# Designing a minibinder for a PAS fold-4 domain

The target was a PAS fold-4 domain-containing protein from Alphaproteobacteria.

Target sequence: MRAEFQKSLETCDEAVLILEPGPGLHIVDLSEVYAQATLIERSAVAGELIFDVFPDNPADPTADGVSNLYASLRRAAETGQADAMAVQRYDVRGPDGVFVEKFWSPINTPVFDEGGHLAYIVHRVQDVTGRMRPHSLSAERPAASLAG

Starting binder: QSLLGAMDIYIEIQNKAKNKLRKELEEEAKENGIDPEELRKYFKEKWEILKDIISKFFELLVFFYFIIQ

In silico complex, binder last:
């Protein structure tokens, strides 16, 4: 199964991350586009726990990217249906260790094996940060989506 | 029982610990007159330590889950 993803993900033009739906939410693999968008090296993160690789920005006490993403992953697993999230602020750590402001449009899709058991969750994102940048500081209202 | 059940607990513990730390530091800052920028920096330093401890604990639990299977 991992080898089957490797070839498809190497040429994938979408930002996609594949998760095992077990207790750690381990990363199976990801597209190169996902790695570039999230400022990580693809080879460095396979097999790691998703929220060790993508923690909330510690400089932002209101960051809730982990909680919101987990809630969506859980809904997808429980319902067996794709879960498209509203635009989410989820900053990512750059290679210098400094977190970069990012906004995402995610969809989380459960994938079942032949026996009907949940095998993977496919996490696909679009980086929409460029669409979200305010002209000045006039529209700091991320709490509207967080207050939800 | 859901395979994601342990993650539910981990997320809840993390959120509670973060909120408790934020509240305690805000009270301390009020008593000591710390400005918001200093408070945010202080929170970042303390939270990174606390979150690392919580995350390492969870990693051990996940590791033992797989060994016990």

None of these binders was made or tested, so every structure and binding effect is a prediction.

## Helix 2 and the target's P58 loop

The first mutant combined K44->T, W47->M and K51->Q in the binder's helix 2. K44 had rested on the target's P58 and A59, W47 lay on P58, and K51 grazed P55. The mutant was predicted to bind more strongly than the starting design and became the template, the best design so far, on which further replacements were made. T44 and M47 kept the old contacts, while Q51 hydrogen-bonded to the target's D56 backbone. That bond may have helped, although the three replacements were not tried separately.

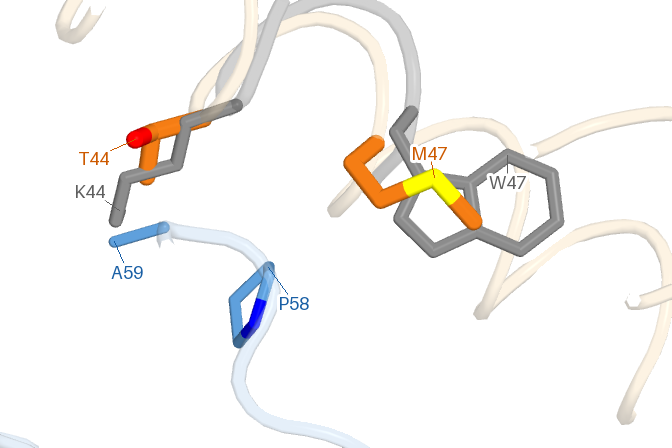
K44->T and W47->M beside the target's P58 and A59, with old side chains gray, new ones orange and target residues blue. Dashes in these pictures mark polar contacts in a single prediction; some don't hold up in repeat predictions, and the text doesn't count them.

## Helix 1 and the target's Y70 and R74

L4->I, Y10->E and K18->A came together in helix 1. L4 had touched the target's Y70, R74 and E78, Y10 lay against F51, and K18 formed a salt bridge with D56 and a hydrogen bond to the A63 backbone. So edited, the binder was expected to bind far less strongly. No reliable pose emerged, perhaps because several anchors were disturbed at once.

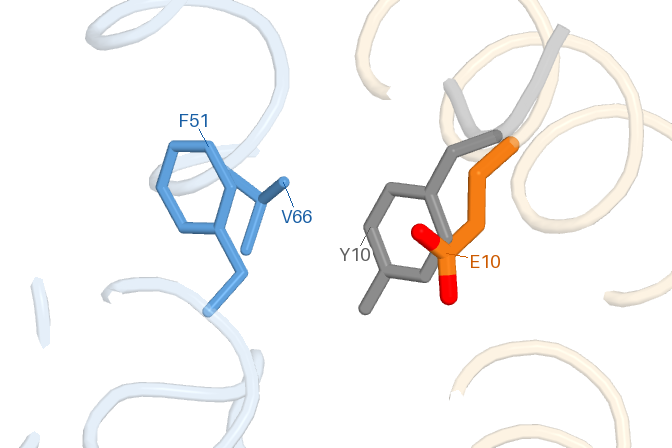
Y10->E, overlaid on the template's pose, near the target's F51 and V66.

Next came D8->W, I11->S and F58->A. The binder's D8 had hydrogen-bonded to the target's Y70 and paired with R74, I11 leaned on Y70, and F58 covered G24 and L49. This mutant bound far worse in the model. Its placement was uncertain, but giving up a charge pair and two hydrophobic side chains was a plausible cause.

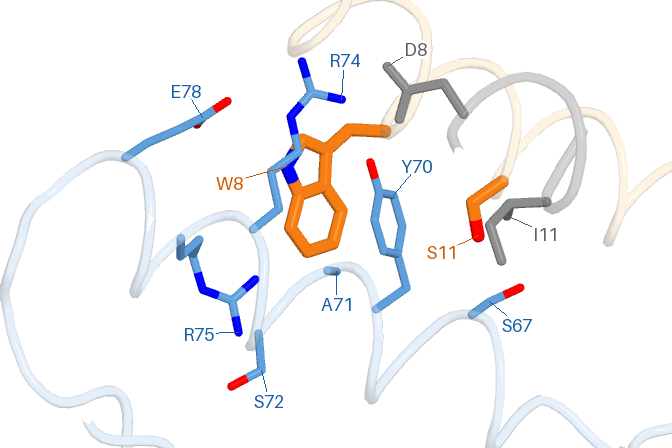
D8->W and I11->S, overlaid on the template's pose, near the target's S67, Y70 and R74.

D8->N alone changed the aspartate that engaged the target's Y70 and R74. The target was predicted to find this mutant a looser partner. N8 still touched Y70 but made neither the hydrogen bond nor the salt bridge. Asparagine is nearly the same size as aspartate, so the negative charge probably mattered.

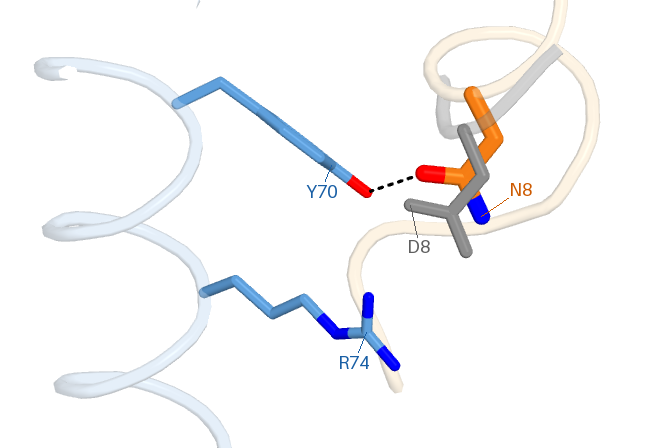
D8->N beside the target's Y70 and R74.

Another mutant joined L3->V, D8->T and Y10->Q. The binder's L3, in the loop before helix 1, had touched the target's P21 and G22, while D8 held Y70 and R74, and Y10 met F51. Modeling suggested a large loss of affinity. The pose was too uncertain to read, though the result fitted a need for charge at position 8.

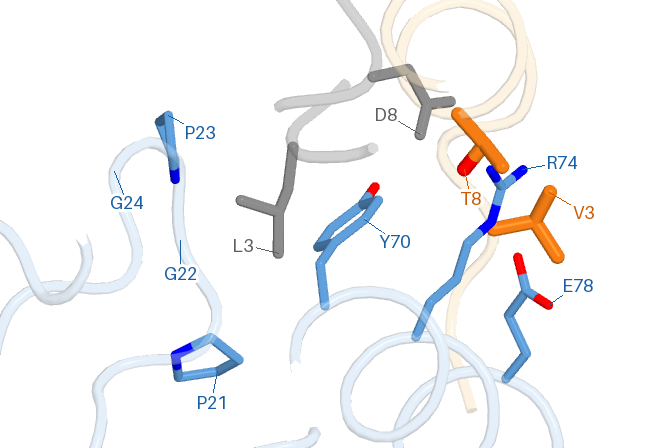
L3->V and D8->T, overlaid on the template's pose, near the target's P21, G22, Y70 and R74.

L4->F replaced the leucine lying against the target's R74 and E78. The predicted grip tightened, and this mutant became the template. F4 kept the position's backbone hydrogen bond to Y70 and touched the target's P21, L25, Y70, R74 and A77. The broad ring probably filled this partly hydrophobic patch better than leucine had.

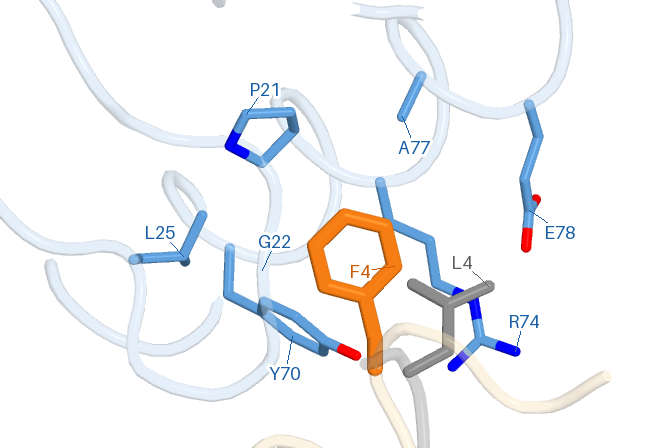
L4->F among the target's P21, L25, Y70, R74 and A77.

## Around the target's P61 and P21

R22->S, F43->Y and T44->M all faced one target loop. The binder's R22 had hydrogen-bonded to the P61 backbone, F43 rested on P61, and T44 on P58 and A59. The mutant was predicted to bind far less strongly than the template. Y43 and M44 preserved their contacts, but S22 had no lasting one. Serine may have been too short, though the other replacements could have contributed.

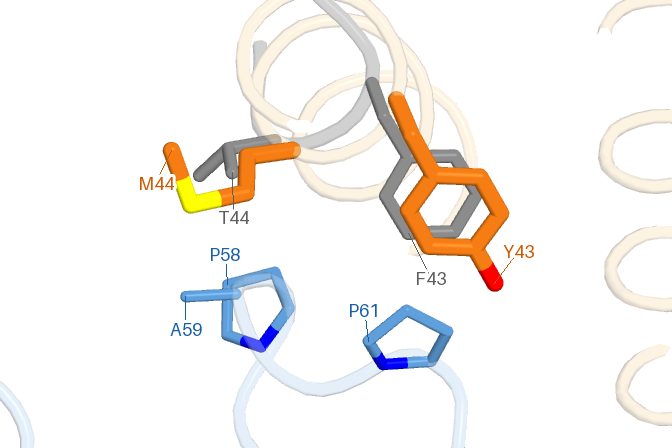
T44->M and F43->Y beside the target's P58, A59 and P61.

L3->I, N15->K and R22->K followed. L3 had touched the target's P21, N15 brushed S67, and R22 bonded to the P61 backbone. With these replacements the binder was expected to bind more strongly, and all three entered the template. I3 stayed on P21, K15 made no lasting contact, and K22 lay against P61, whose backbone now accepted a hydrogen bond from the binder's K18. That rearrangement may have helped, but no single replacement could be credited.

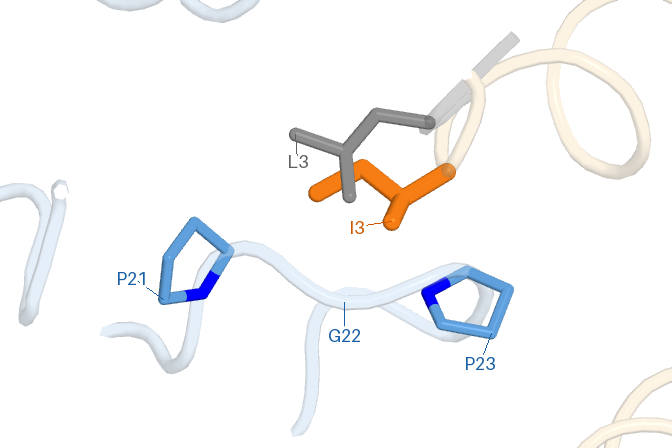
L3->I beside the target's P21, G22 and P23.

## The target's V66–Y70 surface and the interface edges

I11->F changed the binder residue seated against the target's S67 and Y70. Predicted binding was far worse. F11 additionally reached the target's F51 and V66, but the binder's D8 no longer packed against Y70, and its V62 left G24. The ring may have been too bulky, gaining contacts at its neighbors' expense.

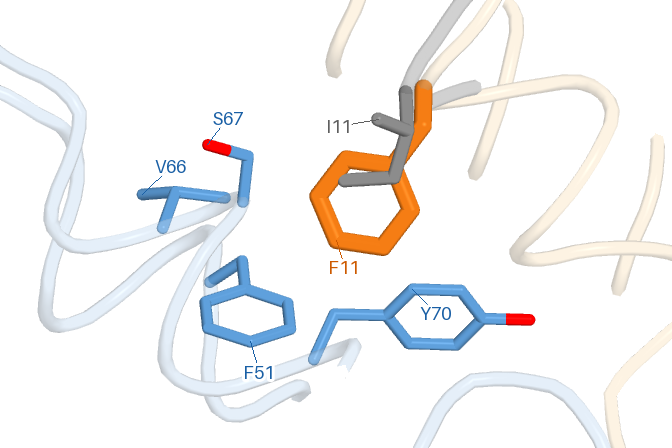
I11->F among the target's F51, V66, S67 and Y70.

I3->F, E26->D and F43->M were tried together. I3 had touched the target's P21 and F43 its P61, while E26 had no stable partner. The model made this mutant a much looser partner for the target. F3 spread onto G22 and L25, D26 stayed unengaged, and M43 only skimmed P61. The binder's K18 also left P61 for a salt bridge with D56, so a weakened hold on P61 was one possible explanation.

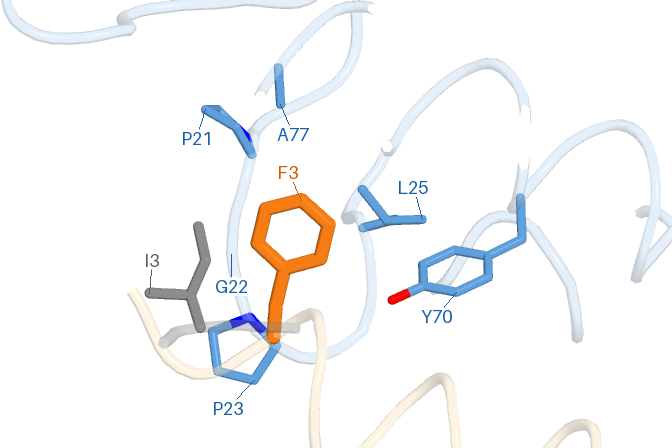
I3->F near the target's P21, G22 and L25.

L39->V shortened a helix 2 residue with no persistent target contact. Modeling suggested that the binder retained about the same affinity, and the template kept L39. V39 made no lasting contact either, which probably explained why the change mattered little.

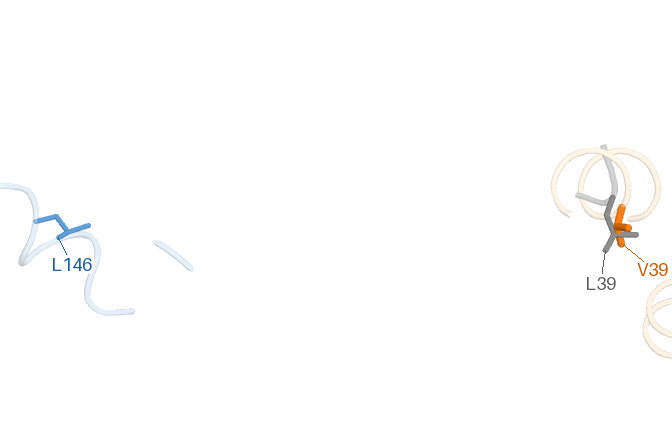
L39->V near the target's L146.

The next mutant carried I3->M, A6->G and E48->R. I3 had rested on the target's P21, A6 grazed P23, and E48 lay against P58. Its computed grip loosened. M3 only brushed G22 and A77, G6 had no stable contact, and R48 stayed on P58. The binder's K18 also lost its hydrogen bond to P61, and its V62 left G24. Thinner packing, or glycine's tendency to destabilize a helix, might have been responsible.

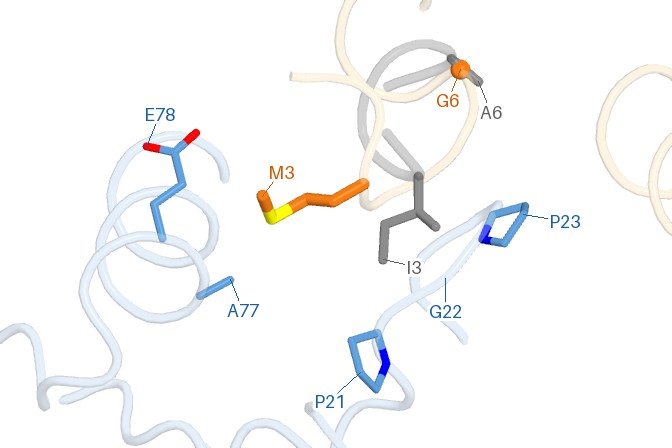
I3->M and A6->G near the target's P21, G22, P23 and A77.

## The binding face of helix 1

F4->E and Y10->S were combined with R40->L in helix 2. F4 had nestled among the target's L25, Y70, R74 and A77, Y10 touched F51, and R40 had no regular partner. Binding was predicted to be far weaker than the template's. No dependable pose was found, and removing two aromatic contacts was a likely contributor.

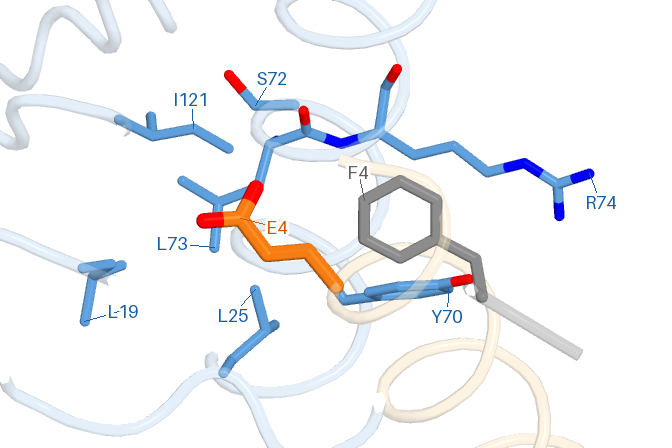
F4->E, overlaid on the template's pose, near the target's L25, Y70 and R74.

K18->S replaced the lysine that lay on the target's P61 and hydrogen-bonded to the backbones of P61 and A63. This binder was expected to bind less strongly. S18 made only a glancing contact with P61, presumably because it was too short to reach the carbonyls available to lysine.

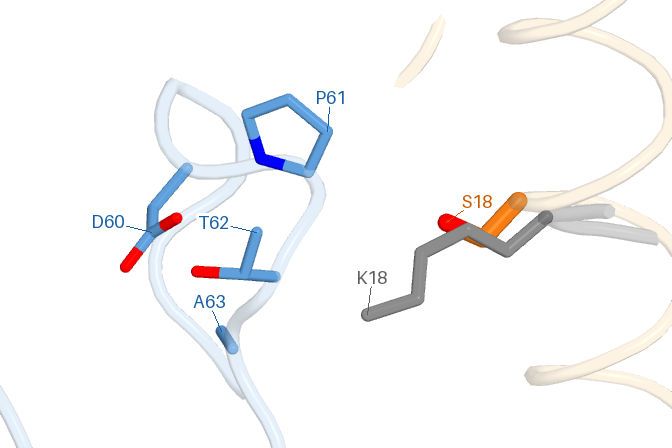
K18->S beside the target's P61, T62 and A63.

I11->R came with L25->V and L39->K. Of the three binder residues, only I11 had consistently touched the target, at S67 and Y70. The mutant bound far worse in the model. R11 hydrogen-bonded to S67 and remained on Y70, while V25 and K39 stayed unengaged. A long, charged side chain may have suited position 11 poorly, but the other replacements could have disturbed the binder's own fold.

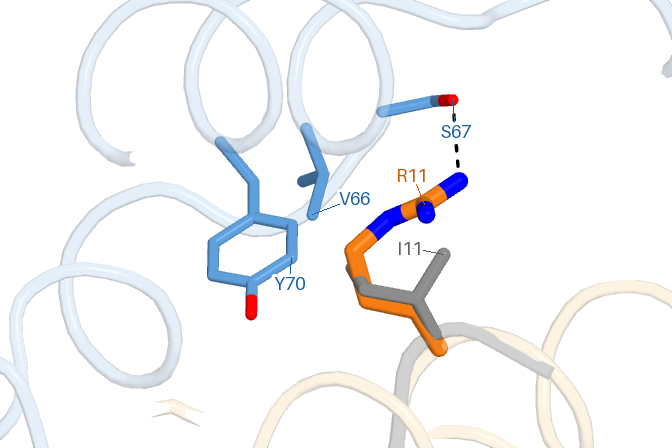
I11->R beside the target's V66, S67 and Y70.

M7->L changed the binder residue lying among the target's G24, L25, F51 and Y70. The target was predicted to find this mutant a tighter partner, and it became the template. L7 kept the L25, F51 and Y70 contacts and exchanged G24 for P23. Branched, less flexible leucine perhaps fitted this hydrophobic patch more snugly.

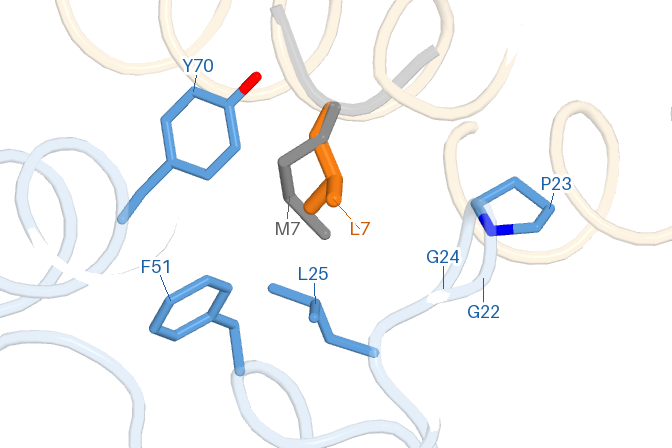
M7->L among the target's P23, G24, L25, F51 and Y70.

## What the predictions favor

That last template was the best design overall, with a confidently modeled interface and far stronger predicted binding than the start. It carried L3->I, L4->F, M7->L, N15->K, R22->K, K44->T, W47->M and K51->Q.

Final binder: QSIFGALDIYIEIQKKAKNKLKKELEEEAKENGIDPEELRKYFTEKMEILQDIISKFFELLVFFYFIIQ

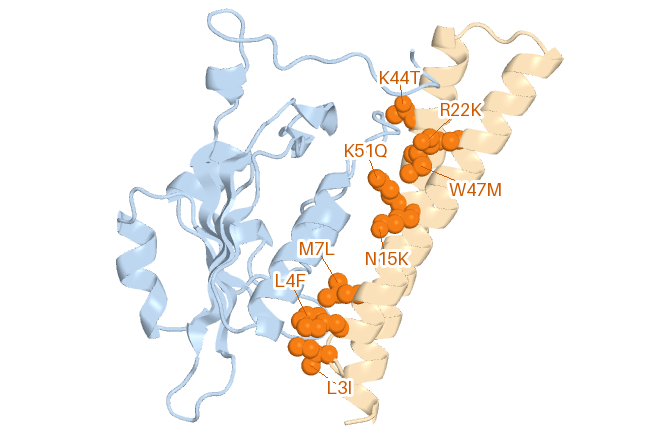
The final complex, with the target pale blue, the binder pale orange and side chains that differ from the start as orange spheres.

The predictions favored a binder whose helix 1 surrounded the target's Y70: an aromatic ring at position 4, leucine at 7, a negative charge at 8 to pair with the target's R74, and a medium-sized hydrophobic residue at 11. The long side chain of the binder's K18 was preferred for reaching the target's P61 and A63 backbone.

Support for other binder positions was less direct, since they changed only in groups. Y10 met the target's F51, K22 and F43 rested on P61, T44 and M47 on P58, Q51 bonded to the D56 backbone, and F58 covered G24 and L49.

The clearest things to avoid were neutralizing D8, shortening K18 and putting a bulky ring at position 11, where extra contacts came with much weaker predicted binding.